Side chains at the interface of a glutathione peroxidase minibinder

The target is a glutathione peroxidase, from a family of enzymes that reduce peroxides. The site on it consists mostly of loops, which mix aromatic, polar and positively charged side chains.

Target sequence: MANFKALQRILALAILLAMPAAWAQSTAAMPTASAACPTLLNHTFARLQDEKPQSLCQYSGKVILVVNTASYCGFTPQYKGLEALYDKYKDRGLVVLGFPSNDFAQEKATNQEIADFCENTFGVKFPMFTKTAVTGEAAVPFFKQLAQAPGQRPKWNFYKYLIGRDGKLIDSYNSMTSPDSRSLVQALEKSLAGKPS

Starting minibinder, 81 residues: SEFAELLRESLAEFRATGADFRDPRGRGALLDIIFQRALGRYAGDPEALERAFERLSDLQELIQTARSVDPEAILRRFLRQ

Computed backbone of the complex, before any changes:
Amino acid sequence: MANFKALQRILALAILLAMPAAWAQSTAAMPTASAACPTLLNHTFARLQDEKPQSLCQYSGKVILVVNTASYCGFTPQYKGLEALYDKYKDRGLVVLGFPSNDFAQEKATNQEIADFCENTFGVKFPMFTKTAVTGEAAVPFFKQLAQAPGQRPKWNFYKYLIGRDGKLIDSYNSMTSPDSRSLVQALEKSLAGKPS
Amino acid sequence: SEFAELLRESLAEFRATGADFRDPRGRGALLDIIFQRALGRYAGDPEALERAFERLSDLQELIQTARSVDPEAILRRFLRQ
Repeated sequence: MANFKALQRILALAILLAMPAAWAQSTAAMPTASAACPTLLNHTFARLQDEKPQSLCQYSGKVILVVNTASYCGFTPQYKGLEALYDKYKDRGLVVLGFPSNDFAQEKATNQEIADFCENTFGVKFPMFTKTAVTGEAAVPFFKQLAQAPGQRPKWNFYKYLIGRDGKLIDSYNSMTSPDSRSLVQALEKSLAGKPS
Repeated sequence: SEFAELLRESLAEFRATGADFRDPRGRGALLDIIFQRALGRYAGDPEALERAFERLSDLQELIQTARSVDPEAILRRFLRQ
């Protein structure tokens, strides 16, 4: 009778010790999918106002509208429409990214002049970056990636590139497509309704 | 043609500005005038605007890369193509 009681105590202690260790190991060190940056977004650009480096990975999971811009272009009234899109849709996961460029000889000499123009004339609140090469052999890698199908290289100022929540390019739009155009707004709304993949 | 008329009117407006076509900024100013006149001329006709924009994209490359400093000669060469 005494040996049976001792055997029960040993068996109960072994079960209790095995269970906690198994549970503790199951909580360790799993990488999260949110740590992965989509290839198209794996770029860093200087912020227009203060040149602070910004990774585009921070916008992963958002719908992104990328625009190459210039301050002396006759299409600059589109800044107002782009700001209106940003204001309307930012709480649903839209971000607009402005990339000034002098590739078409239509930009101001300094980033400070560009920043002042965008803020004072159009009240732009969406992220803007420092002057960037957007077309031709000198184009930065990001704009070379955007130039591949279904995209196209920028052939003038105010080309637009729609990137889905999954970080993939959905489509591109030329300078004549206004921010309030039916085709752009429908594509934007469809993308906003989608889930991050 | 209607497109040739657009370019002729744009050149006249460009010359009235006094901008220097030898300067890259002056080349950009001519292009900006051309694009704005196209937008105004075809504002009520989206298909005509799209067709005009396709031609103007090719013209943009020619104006910005041509060695000639005579904008009229460049525009005439483009219209023959």

The binder's second helix lies against target residues including G74, F75, Q106 and W156, while its third faces R153, K155, Y159 and M176, among others. Structures and outcomes here all come from computation, with nothing measured. Each step is compared with the baseline, the best design so far, and its mutations carry forward only if it becomes the new baseline.

Step 1 changes Q to K at position 60 and Q to N at position 64, and is predicted to bind worse. Binder Q60 had rested against target F104 and W156, and binder Q64 had hydrogen-bonded to the F104 backbone. The variant cannot be placed reliably, so neither mutation can be singled out.

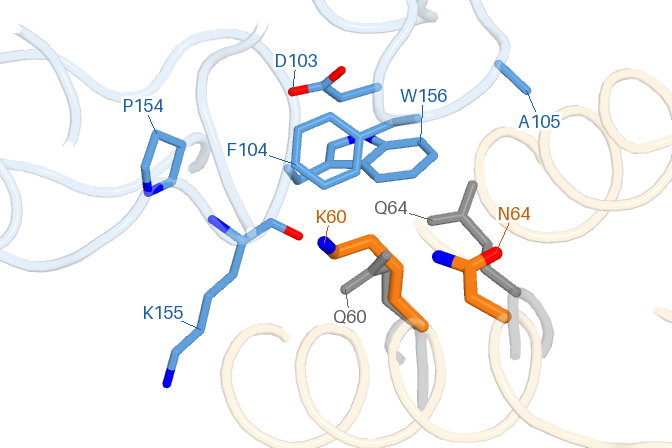
Q to K at position 60 and Q to N at position 64, overlaid on the baseline pose near target F104 and W156, with old side chains gray, new ones orange and target residues blue. Dashes in these pictures mark polar contacts in a single prediction; the discussion ignores those that don't recur across predictions.

Step 2, F to E at position 3 with G to A at position 28, is expected to help greatly and becomes the baseline. Position 3 has no lasting target contact either way. Binder residue 28 trades a backbone hydrogen bond to target Q106 for packing against A105 and Q106. Alanine may fill a small gap and steady the helix, though its effect is not isolated. Elsewhere, binder E50 gains a hydrogen bond to target N174, and binder Q36 loses one to target G74.

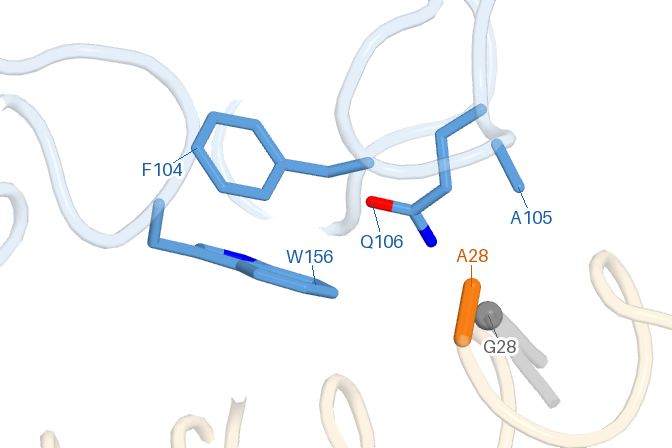
G to A at position 28, beside target A105 and Q106.

In step 3, T to S at position 17 and E to R at position 61 make binding much less likely, by the model. Position 17 stays off the interface. Binder E61 had formed a salt bridge with target R153, whereas arginine finds no steady partner, plausibly because like charges repel.

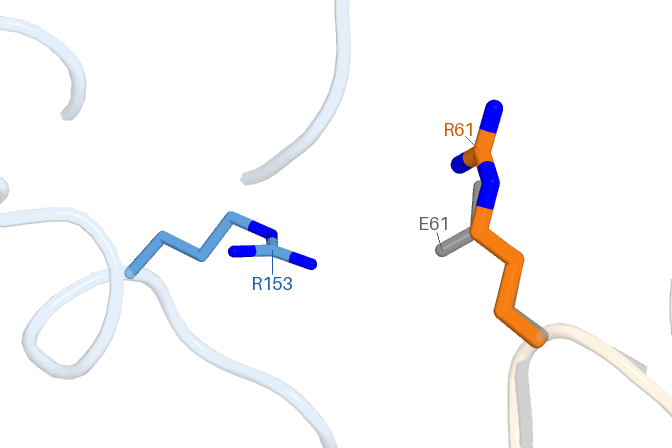
E to R at position 61, with target R153.

Step 4 pairs A to R at position 38 with F to Y at position 53, and underperforms badly in silico. Binder residue 38 loses a marginal contact with target M176. The tyrosine hydrogen-bonds to target Y159, but packing on target S175 and K155 is lost, as is the bond to N174. An added hydrogen bond may not repay a disturbed fit.

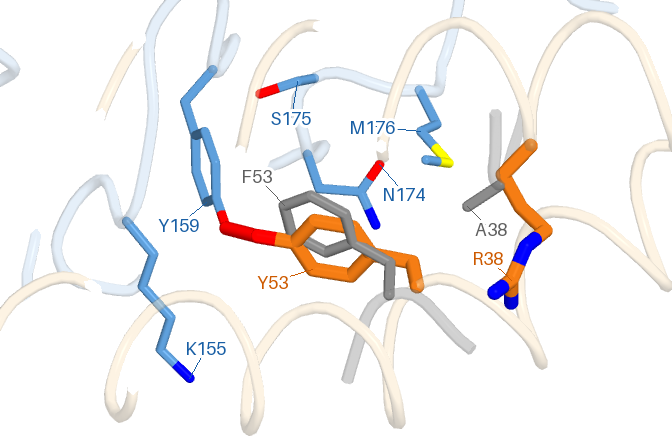
F to Y at position 53 and A to R at position 38, with target Y159, N174 and M176.

Step 5, Q to M at position 36 and L to V at position 49, is expected to hurt. Methionine keeps the contact with target G74 and adds F75, while valine still meets target M176. These contacts do not explain the decline.

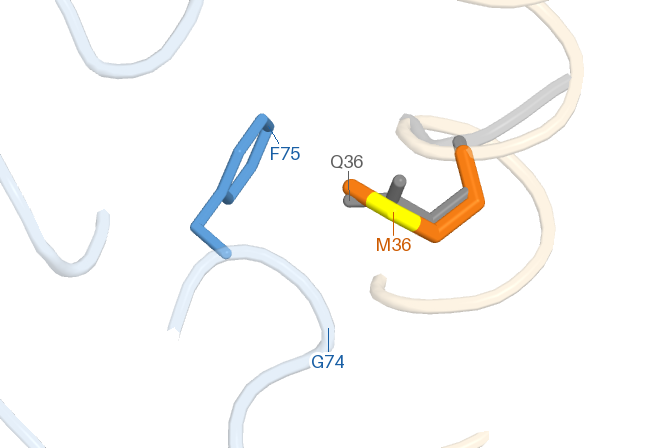
Q to M at position 36, beside target G74 and F75.

With D to M at position 32 and F to Q at position 53, step 6 is predicted to bind far worse. No dependable pose emerges. Binder D32 had hydrogen-bonded to the backbone of target G74, and binder F53 had covered target Y159 and N174 through M176. Either loss could matter.

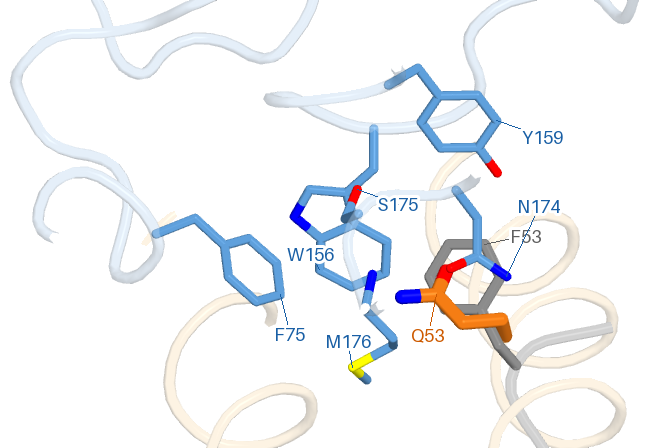
F to Q at position 53, with target Y159, N174, S175 and M176.

Step 7 changes Q to L at position 36 and S to E at position 57, and strongly underperforms in silico. Leucine gives up target G74 and only grazes F75 and M176. Residue 57 exchanges packing on target K155 for a salt bridge with R153. The binder shifts, gaining contacts with target Y72 and losing some with A105 and M176, apparently a poor trade.

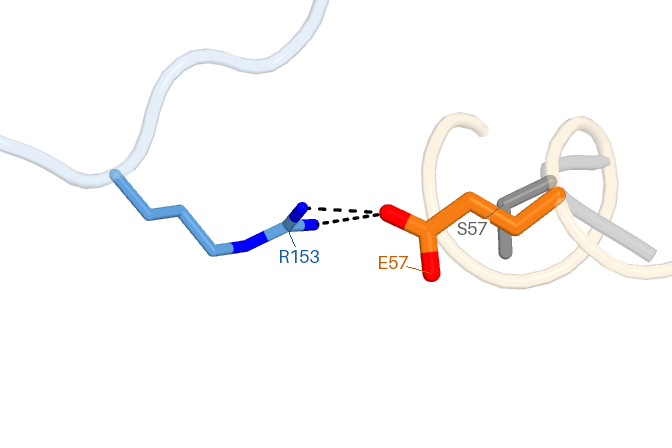
S to E at position 57 near target R153, with the old binder overlaid on the new pose.

In step 8, D to R at position 32 and F to Y at position 53 are expected to hurt severely. The binder's placement becomes uncertain. A carboxylate can accept a hydrogen bond from a backbone NH, so arginine is probably a poor substitute beside target G74, although the tyrosine may also contribute.

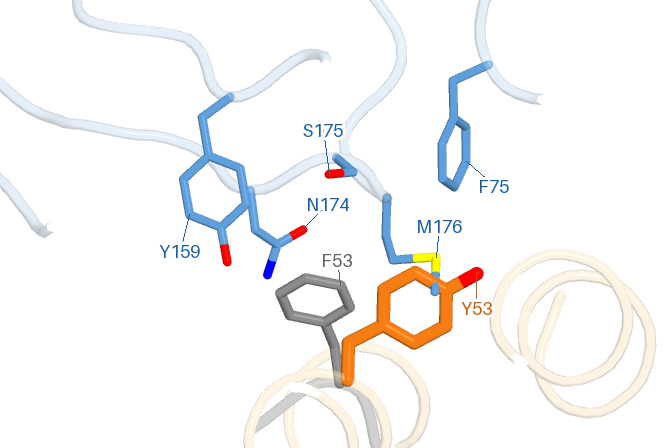
F to Y at position 53, overlaid on the baseline pose near target Y159 and M176.

Step 9, D to K at position 32 and Q to K at position 64, is far less likely to bind, by the model, and yields no trustworthy pose. Binder Q64 only brushes the target in this baseline, so suspicion falls more on losing the aspartate's bond to target G74.

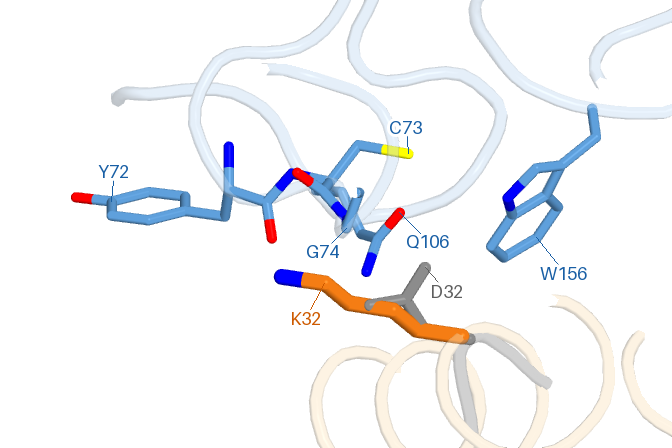
D to K at position 32, overlaid on the baseline pose near target C73 and G74.

Step 10 combines A to V at position 28 with D to K at position 32, and is predicted to bind much worse. Again the pose is unresolved. Valine might crowd target A105 and Q106, where alanine fits, but the accompanying lysine prevents a separate verdict.

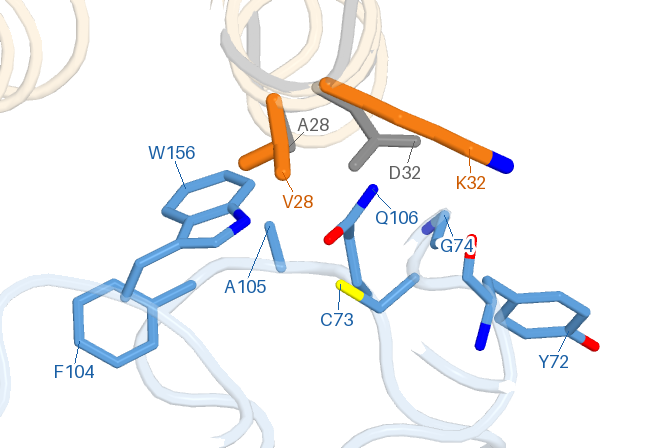
A to V at position 28 and D to K at position 32, overlaid on the baseline pose near target G74, A105 and Q106.

In step 11, D to L at position 32 and E to H at position 50 underperform by a wide margin in silico. The replaced side chains had hydrogen-bonded to target G74 and N174 respectively, and no reliable complex is predicted. Leucine roughly matches aspartate's shape, but its side chain cannot hydrogen-bond.

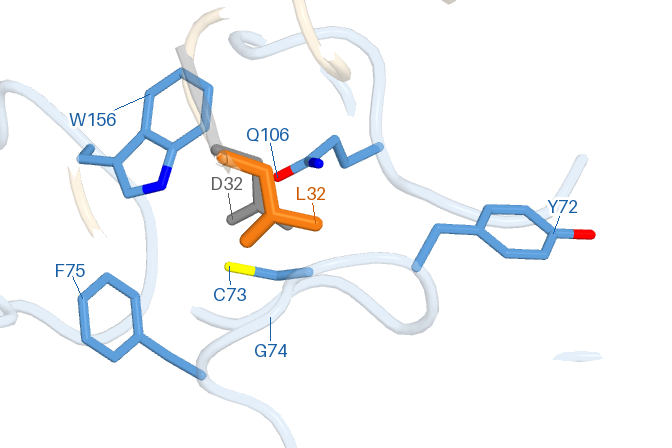
D to L at position 32, overlaid on the baseline pose near target G74 and W156.

Step 12, L to Y at position 39 and V to N at position 69, is predicted to bind better and becomes the baseline. Leucine had packed against target M176, and tyrosine reaches F75 as well. Position 69 lies in a binder loop without steady target contact, so the ring's broader coverage is the likelier cause.

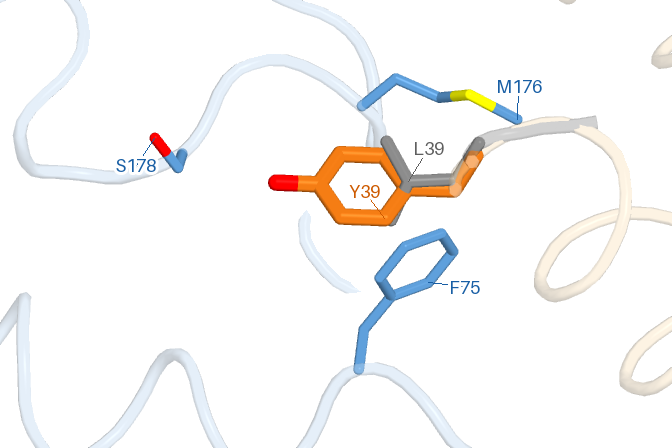
L to Y at position 39, with target F75, M176 and S178.

Step 13 changes Y to M at position 39 and Q to V at position 64, which is expected to hurt greatly. Methionine still meets target F75 and M176, but valine loses glutamine's packing and backbone hydrogen bond at target F104. That loss, or the missing ring, could be responsible.

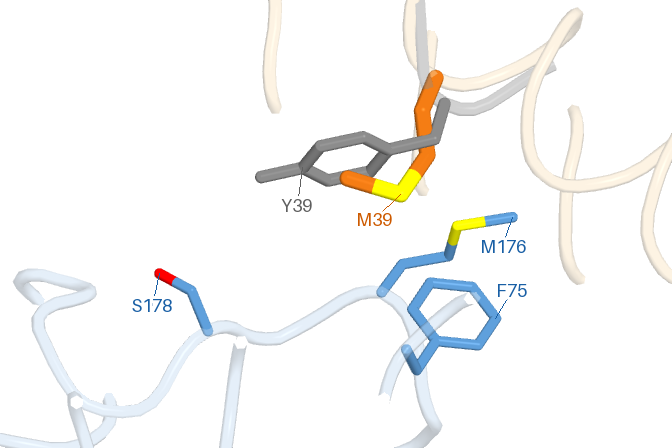
Y to M at position 39, with target F75, M176 and S178.

After D to Q at position 32 and Q to I at position 36, step 14 is much less likely to bind, by the model. Both original residues had contacted target G74, and the variant has no well-defined placement. Glutamine is polar but may lack the geometry or charge needed at position 32.

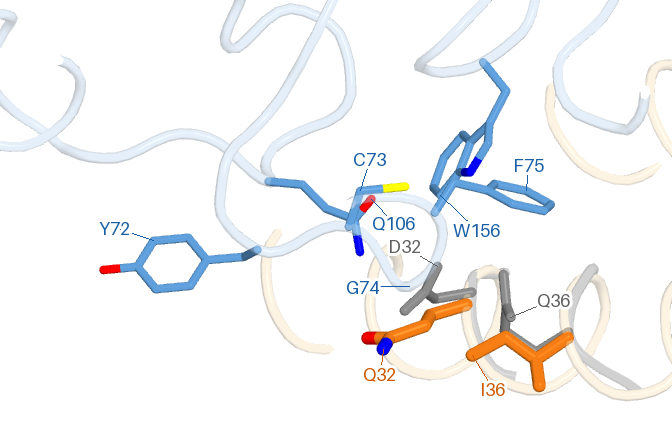
D to Q at position 32 and Q to I at position 36, overlaid on the baseline pose near target G74 and F75.

Step 15, L to A at position 31 and E to Q at position 50, outperforms in silico and becomes the baseline. Glutamate had only skimmed target N174, whereas glutamine hydrogen-bonds to N174 and T177. Alanine retains contact with target W156, and binder D32 now nestles against target C73 and W156, perhaps because its neighbor is smaller. Either mutation could supply the gain.

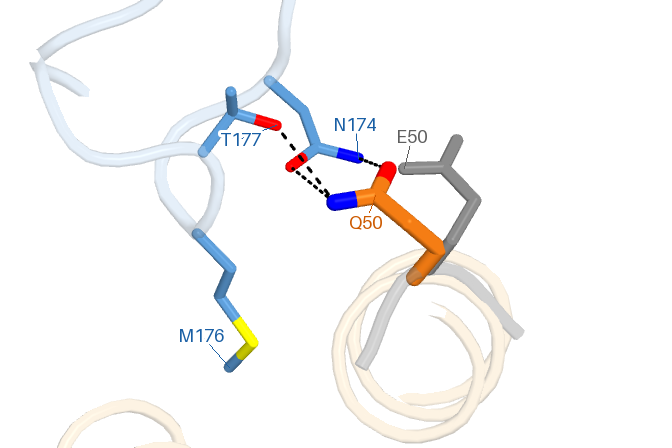
E to Q at position 50, beside target N174 and T177.

In step 16, F to M at position 53 and Q to F at position 60 give a design predicted to bind far worse. Methionine keeps target N174 and M176 but loses W156, Y159 and S175. The new phenylalanine makes only glancing contact with target W156, where glutamine had packed. Hydrophobicity alone seems insufficient.

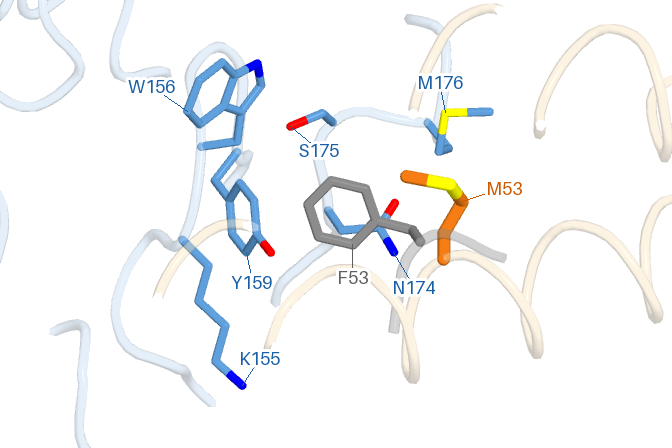
F to M at position 53, with target W156, Y159 and M176.

Step 17, E to L at position 54 and S to D at position 57, is expected to hurt severely. Position 54 has no stable target contact before or after. Aspartate stays against target K155 and adds a hydrogen bond to Y159, but binder F53 loses target W156. Disturbed aromatic packing may contribute, though it hardly explains so large a drop.

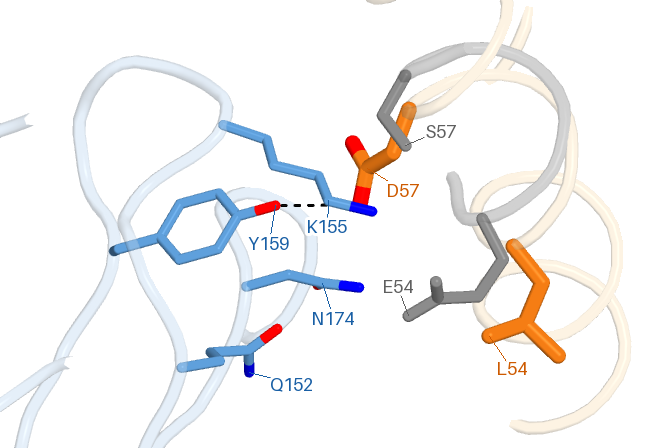
S to D at position 57 and E to L at position 54, with target K155 and Y159.

The best design in the series is that of step 15, which carries the mutations of steps 2, 12 and 15 and is predicted to bind far better than the start.

Its sequence: SEEAELLRESLAEFRATGADFRDPRGRAALADIIFQRAYGRYAGDPEALQRAFERLSDLQELIQTARSNDPEAILRRFLRQ

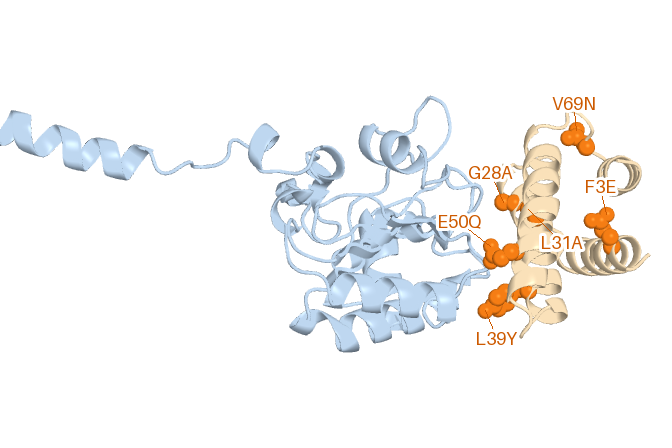
The whole final complex, with the target pale blue, the binder pale orange and side chains that differ from the start as orange spheres.

On the binder's second helix, the predictions favor alanines at 28 and 31, against target A105 and W156 respectively, and aspartate at 32, bonded to the target G74 backbone. They also favor aromatic rings at 35 and 39 over target F75 and M176, with glutamine retained at 36. On the third helix, they favor leucine at 49 against target M176, glutamine at 50 for target N174 and T177, and phenylalanine at 53 spanning target W156, Y159 and M176. A small serine at 57, glutamines at 60 and 64, and glutamate at 61 opposite target R153 complete the pattern.

The predictions argue against replacing binder D32 or F53, putting an acid at 57, or putting a positive charge at 61. Because the mutations come in pairs, each single-position preference remains an inference. More broadly, the predictions favor adding polar contacts where the surrounding packing survives.